The target is a putative oxidoreductase/dehydrogenase Rossmann-like domain protein from Actinomycetes: MAGADASRRPGRLGVGIVGAGRVGAVLGAALRSAGHAVVGVAAVSEASRERAENLLPGVPVLEVPDIIERAELVLLTVPDDALPTLVEGLAQLGVWQAGQLVVHTSGRYGTAVLGPARAAGAIPLAIHPAMTFTGMSLDLGRLPDSMFGITAPSAVLPIAQALVVEMGAEPVVIEE

The starting binder is a nanobody: EVQLVESGGGLVQAGGSLRLSCVASGITISTNALAWYRQPPGNERDWVATIYKSKTVYADSVKGRFTVSRDNAKNTLYLQMNSLEPEDTATYYCWDFNRLIWGQGTLVTVSS

The predicted pose of the binder on its target:
């Protein structure tokens, strides 16, 4: 073990929330409660803006590329149909970063959909919450009773497990 | 409701030019990341060009021939297509990175 710089505190991240739907806002709030900084949220509808104000008070609403440029962890909580286009398009714009954690919550995809981000050096994680979200603060109380399925390359599975534990839920590794 | 509507497609001979428009309603496009994609007949949708703030990026196949721009006063995204080739035949779509929406598309046919 290298003599770690004691001033560095691993595990505390700048978090970007892409999609302030019911899942994204609650998981962002859970990560903030664990001590992470939520640096931006994408919220375009009136409902999503209200949800972000309630669950992520004080977090700036930003354009998606700005969120990616600011965040160490990107949480992609977008509709399944939009996910491949968004990830590829952000790669074409050149905003994915080496070492960046990129998480999606789609039950339809594994980590291969994050390939364009991985090609830029990002760490791809798929985390699927096995619970129904209302998009309200009451969801936070349900997290300890919930299991979140994770799929990730084996070398980075511990990172996905740690994130789920920090969200307050129980991780379950799912192949593929 | 929020919509993107493409127009300006049509039949053009190789070597010709067209200007496509994507008019946004229900949103302001001045700061949005916006892109053009195209879907050739029987093929998957391909990225063409993206504009975000002052940055523009292009697929290799269209560099030097196509120019993406926007007019914030008209809330409109443009794709100027010059030196068209038959391989440019496709339905062209605009895409909004924040709203995660497509337009309905406009067909461009380039004849030899």
């Amino acid at each position: 073990m290298a003599g770690a710089d004691a001033s560095r505190r691993p595990g505390r991240l700048g978090v970007g929330i892409v999609g302030a739907g019911r899942v994204g806002a609650v998981l962002g709030a859970a990560l903030r409660s664990a001590g992470h900084a939520v640096v931006g949220v994408a919220a375009v509808s009136e409902a999503s803006r209200e949800r972000a104000e309630n669950l992520l008070p004080g977090v700036p609403v930003l354009e998606v590329p700005d969120i990616i440029e600011r965040a160490e962890l990107v949480l992609l909580t977008v509709p399944d149909d939009a996910l491949p286009t968004l990830v590829e398009g952000l790669a074409q714009l050149g905003v994915w970063q080496a070492g960046q954690l990129v998480v999606h919550t789609s039950g339809r995809y594994g980590t291969a959909v994050l390939g364009p981000a991985r090609a830029a050096g990002a760490i791809p994680l798929a985390i699927h919450p096995a619970m129904t979200f209302t998009g309200m603060s009451l969801d936070l109380g349900r997290l300890p009773d919930s299991m979140f399925g994770i799929t990730a390359p084996s070398a980075v599975l511990p990172i996905a497990q740690a994130l789920v534990v920090e969200m307050g839920a129980e991780p379950v590794v799912i192949e593929e | 409701e929020v919509q993107l509507v493409e127009s300006g497609g049509g039949l053009v001979q190789a070597g010709g030019s067209l200007r496509l428009s994507c008019v946004a309603s229900g949103i302001t496009i001045s700061t949005n990341a916006l892109a053009w994609y195209r879907q050739p007949p029987g093929n998957e949708r391909d990225w063409v060009a993206t504009i975000y703030k002052s940055k523009t990026v292009y697929a290799d196949s269209v560099k030097g021939r196509f120019t993406v721009s926007r007019d914030n006063a008209k809330n409109t995204l443009y794709l100027q297509m010059n030196s068209l080739e038959p391989e440019d035949t496709a339905t062209y779509y605009c895409w909004d990175f924040n709203r995660l929406i497509w337009g309905q598309g406009t067909l461009v046919t380039v004849s030899s």

The site is a largely helical patch of the target. Val64, Pro65, Ala82, Thr85, Leu86, Gly89, Leu90 and Leu93 form a mostly nonpolar surface, bordered by acidic Glu63, Asp66 and Glu69, with Val44 and Arg49 nearby. The binder meets it with all three CDR loops and part of its framework.

Nothing here is measured: every structure and every effect on binding is a prediction. Numbering is sequential along each chain, and residues belong to the binder unless identified as the target's. Each step mutates the baseline, the best design so far.

Does p.Thr31Glu make this a better or a worse binder? Neither; predicted binding stays comparable. Both side chains at this CDR1 position only graze target Glu63, which may be why the added negative charge is tolerated. The baseline stands.

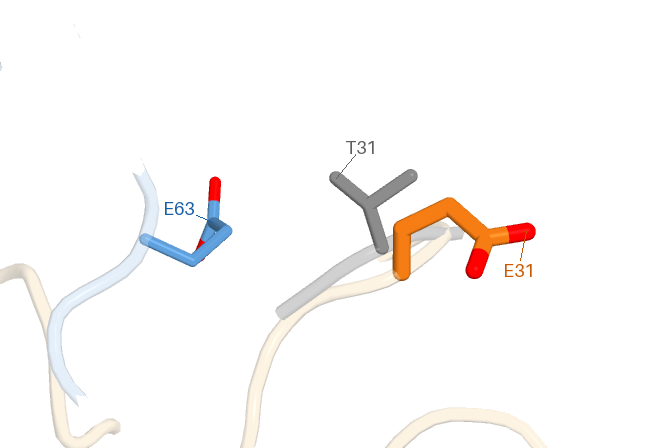
p.Thr31Glu beside target Glu63, with the old side chain gray, the new one orange and target residues blue. The close-ups each come from a single predicted structure, whose polar contacts are dashed; some don't hold up in repeat predictions, and the text doesn't count them.

Might the p.Leu100Val variant bind more poorly? Yes, much poorer binding is expected. In CDR3, Leu100 rests against target Val78, Ala82 and Leu86, while the shorter valine reaches only Ala82. Phe97 picks up target Leu86, and the contacts alone do not establish why the penalty is so large. Leucine stays.

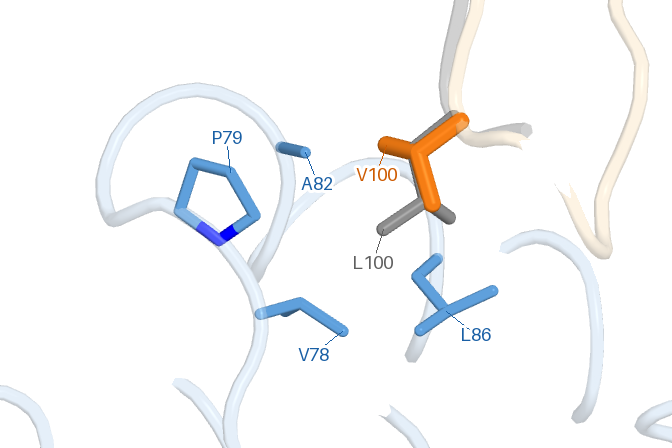
p.Leu100Val with target Val78, Pro79, Ala82 and Leu86.

After p.Ala33Thr/p.Thr50Ile/p.Asn98Arg/p.Arg99Asn, how well does it bind? Probably about as well as before. Thr33 adds hydrogen bonding to target Glu63, and Ile50 packs against target Gly89 and Leu93. Arg98 trades asparagine's hydrogen bonds for a salt bridge to target Glu63, while Asn99 gives up target Val44. Gains and losses may cancel, and none of these mutations is kept.

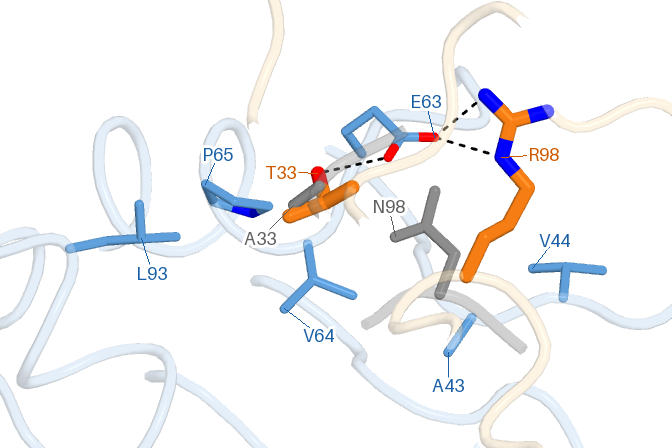
p.Asn98Arg and p.Ala33Thr near target Glu63, Val64 and Pro65.

Does p.Asn32Ala/p.Phe97Leu/p.Arg99Val/p.Leu100Tyr improve binding? No, it is predicted to bind worse. Position 32 remains peripheral. Leu97 swaps target Gly89 for Leu86, Tyr100 swaps target Leu86 for Pro79, and Val99 hardly reaches target Val44. No single cause can be separated out, and the baseline holds.

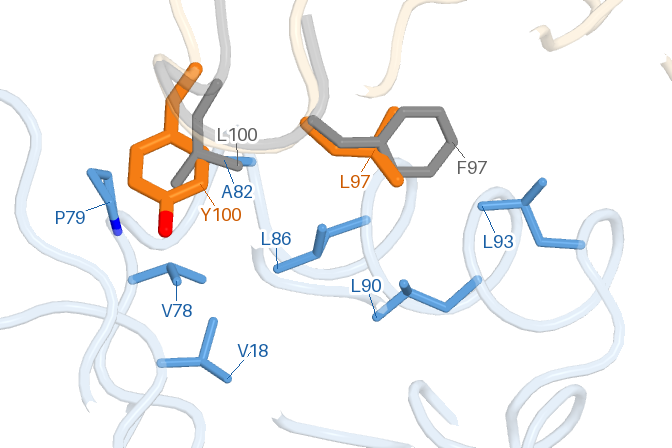
p.Leu100Tyr and p.Phe97Leu among target Val78, Pro79, Ala82, Leu86 and Leu90.

Should we expect p.Arg99Met to leave binding intact or change it? Change it, for the better. Like arginine, methionine lies against target Val44, and Phe97 now also touches target Leu86. An uncharged chain may suit the valine in this setting, though the contacts change too little to say. This becomes the baseline.

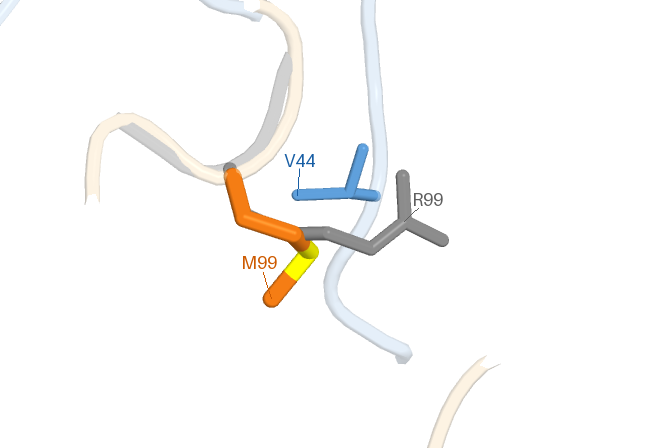
p.Arg99Met beside target Val44.

Is the p.Asn32Ser/p.Tyr52Val/p.Asn98Arg variant a better or a worse binder? A far worse one is predicted, with no reliable pose. In the baseline, Tyr52 of CDR2 covers target Glu63, Pro65 and Leu93 and hydrogen-bonds to Asp66. Valine has neither its reach nor its hydroxyl. That is a plausible cause, since Arg98 was tolerated earlier and position 32 makes little contact. The baseline stands.

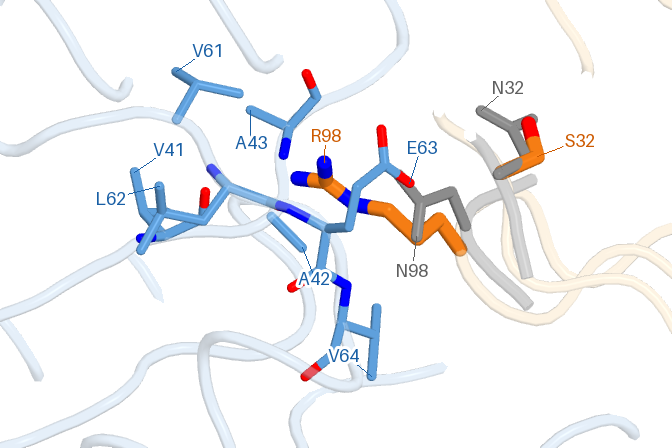
p.Asn98Arg and p.Asn32Ser, laid onto the baseline pose, near target Ala43, Glu63 and Val64.

Might p.Ala33Pro/p.Phe97Leu/p.Met99Arg weaken binding? No; it should be similar. Pro33 keeps alanine's contact with target Pro65, and Arg99 stays on target Val44. Leu97 retains the ring's partners and adds target Val64 and Pro65, while Trp95 loses target Ala82. The set is not carried forward.

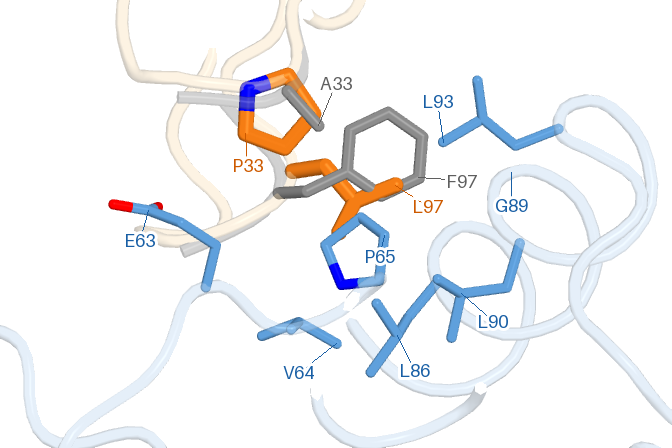
p.Phe97Leu and p.Ala33Pro with target Val64, Pro65, Leu86, Gly89 and Leu90.

After p.Thr31Gln/p.Tyr52Val/p.Phe97His/p.Asn98Leu, how well does it bind? Probably far less well, and its placement is uncertain. The tyrosine is gone again, and polar histidine replaces a ring lying among target leucines. Leu98 cannot supply asparagine's side-chain hydrogen bonding near target Glu63, to which the baseline's Thr31 also bonds. Any of these could contribute, and all are dropped.

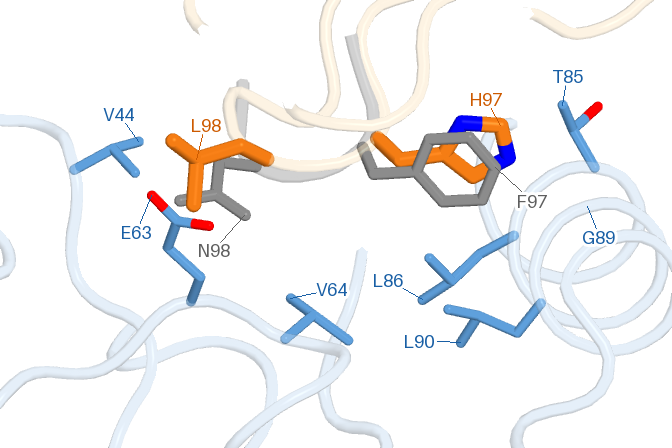
p.Phe97His and p.Asn98Leu near target Glu63, Val64, Leu86 and Leu90.

Does p.Thr50Leu/p.Phe97Asp/p.Asn98Ser/p.Leu100Glu improve binding? No, predicted binding falls sharply, and no dependable pose emerges. Positions 97 and 100 both face target Leu86 in the baseline. Burying carboxylates there would strip them of water without offering a countercharge, which may explain the result. The baseline holds.

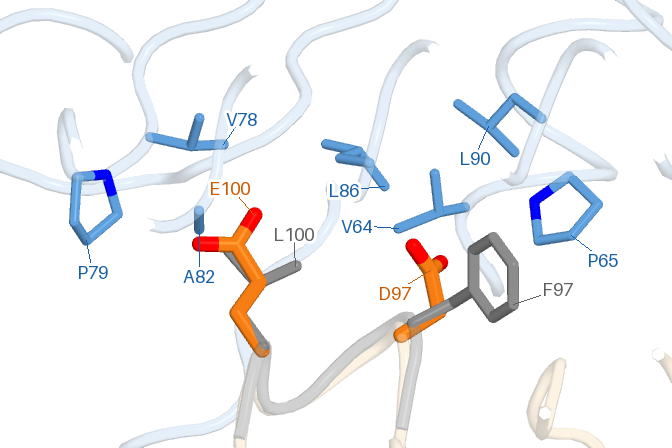
p.Phe97Asp and p.Leu100Glu, laid onto the baseline pose, near target Val78, Ala82, Leu86 and Leu90.

Should we expect p.Ala33Thr/p.Tyr52Asp/p.Asn98Asp/p.Leu100Glu to leave binding intact or change it? Change it, greatly for the worse, with no trustworthy pose to inspect. Asp52 and Asp98 replace hydrogen-bond partners of target Asp66 and Glu63, so like charges may repel. Glu100 also brings charge to a nonpolar spot. Nothing is kept.

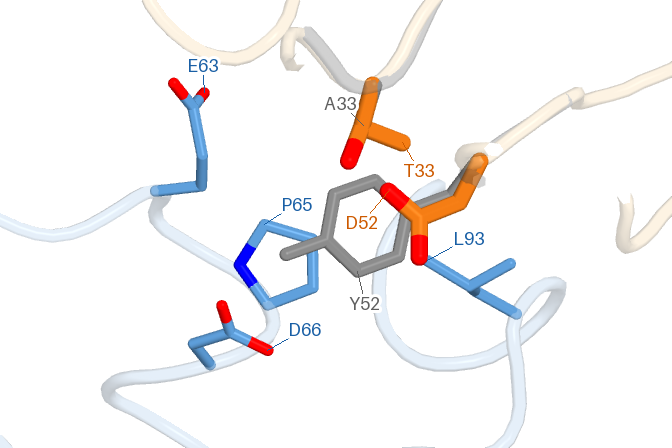
p.Tyr52Asp and p.Ala33Thr, laid onto the baseline pose, near target Glu63, Pro65, Asp66 and Leu93.

Does p.Tyr52Asn/p.Trp95Phe/p.Phe97Tyr/p.Leu100Phe give a better or a worse binder? A far worse one, by prediction. The new CDR3 rings keep or extend their packing, with Phe100 reaching as far as target Val18 and Gly19. Asn52, however, only brushes target Pro65 and Leu93 and loses the bond to Asp66. Extra packing elsewhere seems unable to replace the tyrosine, and the baseline stands.

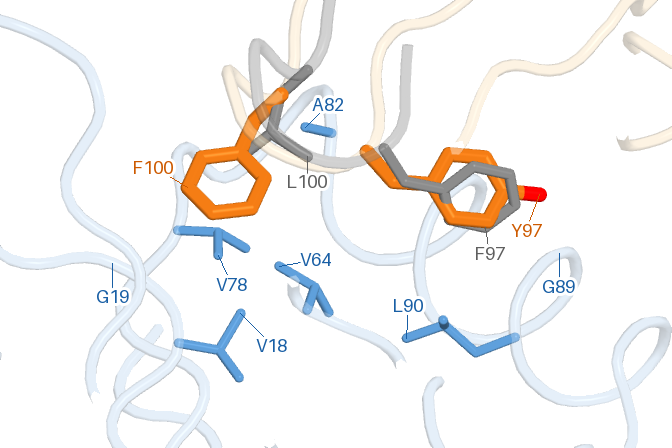
p.Leu100Phe and p.Phe97Tyr among target Val18, Gly19, Val64, Val78 and Leu90.

Might the p.Ala33Ser/p.Tyr52Arg/p.Phe97Pro variant bind more poorly? Yes, much poorer binding is expected. Arg52 keeps packing against target Pro65 and Leu93 and forms salt bridges to Asp66 and Glu69. But Ser33 loosens from target Pro65, and Pro97 scarcely reaches the nonpolar surface that phenylalanine covered. Charge pairing apparently cannot make up for these losses, so the set is dropped.

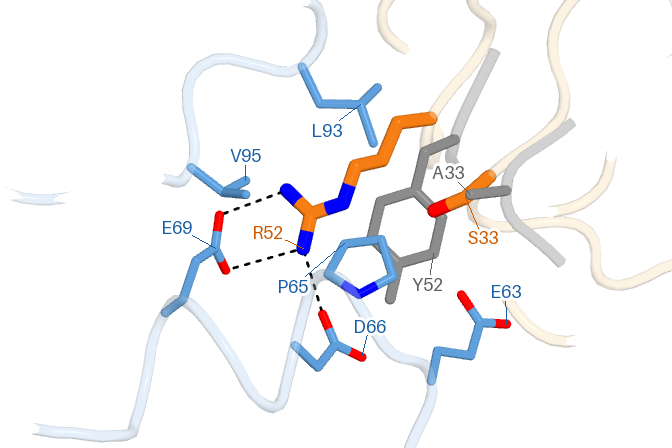
p.Tyr52Arg and p.Ala33Ser with target Glu63, Pro65, Asp66, Glu69 and Leu93.

After p.Thr31Ala/p.Thr50Val/p.Phe97Trp/p.Met99Ser, how well does it bind? Probably much less well, with no convincing pose. Ala31 removes the hydroxyl near target Glu63, and Ser99 shortens the chain that lay against target Val44. Trp97 may be too bulky for its place by target Gly89, but the cause is unresolved. The baseline holds.

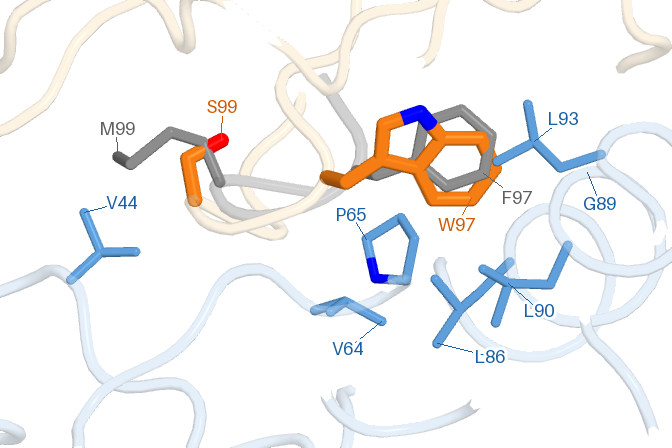
p.Phe97Trp and p.Met99Ser near target Val44, Leu86, Gly89 and Leu90.

Does p.Lys53Arg/p.Val57Pro/p.Phe97Leu improve binding? Yes, predicted binding goes up. In CDR2, Arg53 preserves the salt bridge to target Asp66, Pro57 packs against target Leu93 where valine only skimmed it, and Lys55 gains a salt bridge to target Glu69. Leu97 again extends to target Val64 and Pro65. Closer nonpolar fit and added charge pairing may both help, though the credit is shared. This becomes the baseline.

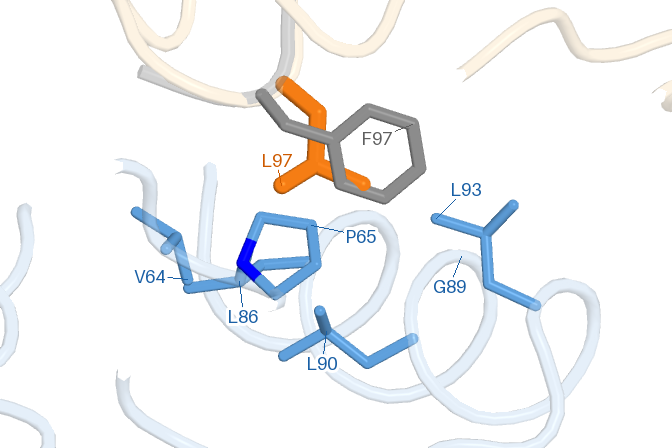
p.Phe97Leu with target Val64, Pro65, Leu86, Gly89, Leu90 and Leu93.

Should we expect p.Arg53Ser/p.Lys55Gly/p.Leu100Gln to leave binding intact or change it? Change it, much for the worse. The salt bridges to target Asp66 and Glu69 vanish, as does Lys55's hold on target Leu93. The binder shifts, leaving Ser53 bonded to target Glu63 and Gln100 against target Pro79. The basic pair may help hold CDR2 in place, and the baseline stands.

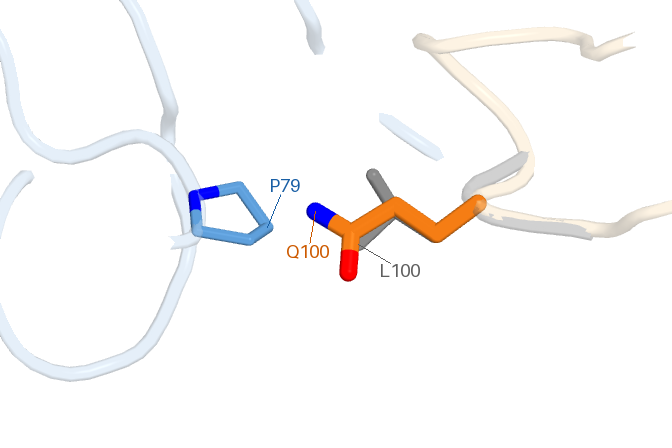
p.Leu100Gln beside target Pro79, with the old binder laid onto the new pose.

Does p.Asn32Ile/p.Ala33Pro/p.Met99Arg/p.Leu100Ser make a better or a worse binder? A better one is predicted. Pro33 firms up contact with target Pro65, and Asn98 regains a bond to the backbone of target Val64 that the previous baseline change had removed. Ile32 remains peripheral. Yet Ser100 gives up leucine's packing, and Arg99, still on target Val44, sits near the like-charged target Arg49. The contacts do not fully explain the gain, but a large side chain at 100 appears dispensable here. All four mutations join the baseline.

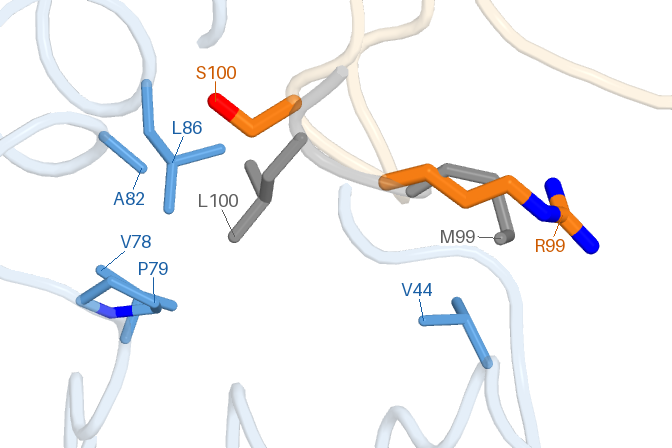
p.Leu100Ser and p.Met99Arg near target Val44, Val78, Ala82 and Leu86.

Might p.Arg53Lys weaken binding? No; it should be similar. Either side chain forms the salt bridge to target Asp66, suggesting that positive charge matters more than shape. Arginine stays.

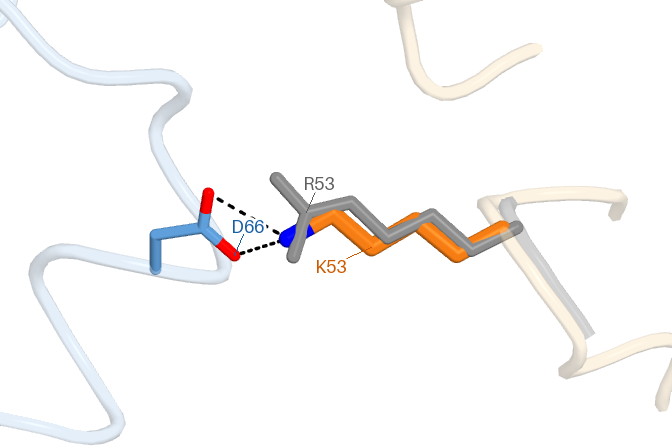
p.Arg53Lys beside target Asp66.

After p.Ile32Thr, how well does it bind? Probably about as well as before. Both residues make only glancing contact with target Glu63, so little seems to depend on the choice. Isoleucine stays.

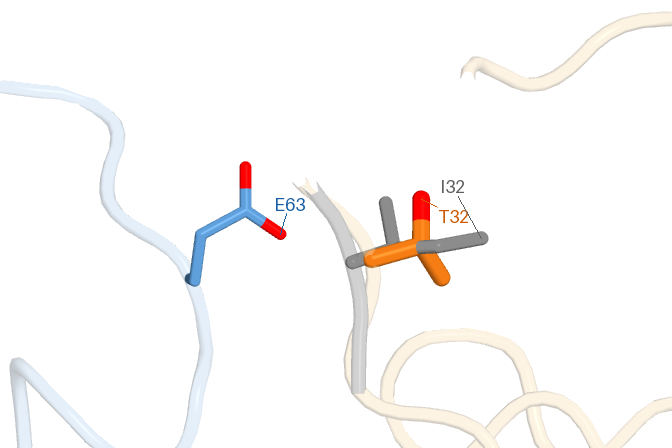
p.Ile32Thr beside target Glu63.

The best design carries p.Asn32Ile/p.Ala33Pro/p.Lys53Arg/p.Val57Pro/p.Phe97Leu/p.Leu100Ser, with position 99 back at arginine. It has a confidently modelled interface and is predicted to bind far better than the start: EVQLVESGGGLVQAGGSLRLSCVASGITISTIPLAWYRQPPGNERDWVATIYRSKTPYADSVKGRFTVSRDNAKNTLYLQMNSLEPEDTATYYCWDLNRSIWGQGTLVTVSS

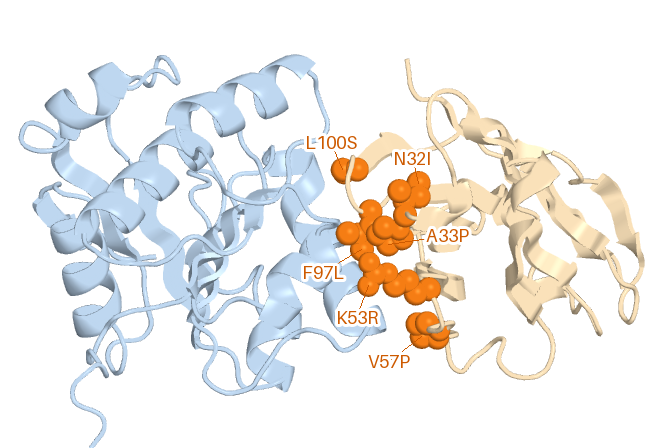
The final complex, with the target pale blue, the binder pale orange and side chains that differ from the start as orange spheres.

For this target, the predictions favor nonpolar packing at the center and hydrogen-bond donors or positive charges along the acidic rim. Leucine or phenylalanine at 97 covers target Leu86, Gly89 and Leu90. Prolines at 33 and 57 fit target Pro65 and Leu93, while Tyr37, Trp95 and Trp102 rest against target Thr85, and Trp47 against target Gln92.

At the rim, the predictions favor Tyr52, a basic residue at 53 for target Asp66, Lys55 for target Glu69, and a donor such as Asn98 for target Glu63. A long side chain at 99 reaches target Val44. Position 32 is permissive, whereas 100 depends on context: valine alone is very costly, yet serine appears in the best design.

Avoid acids at 52, 97, 98 and 100, removal of both basic residues at 53 and 55, and replacement of Tyr52. Every variant with these features is predicted to bind far worse, although each carries other mutations too.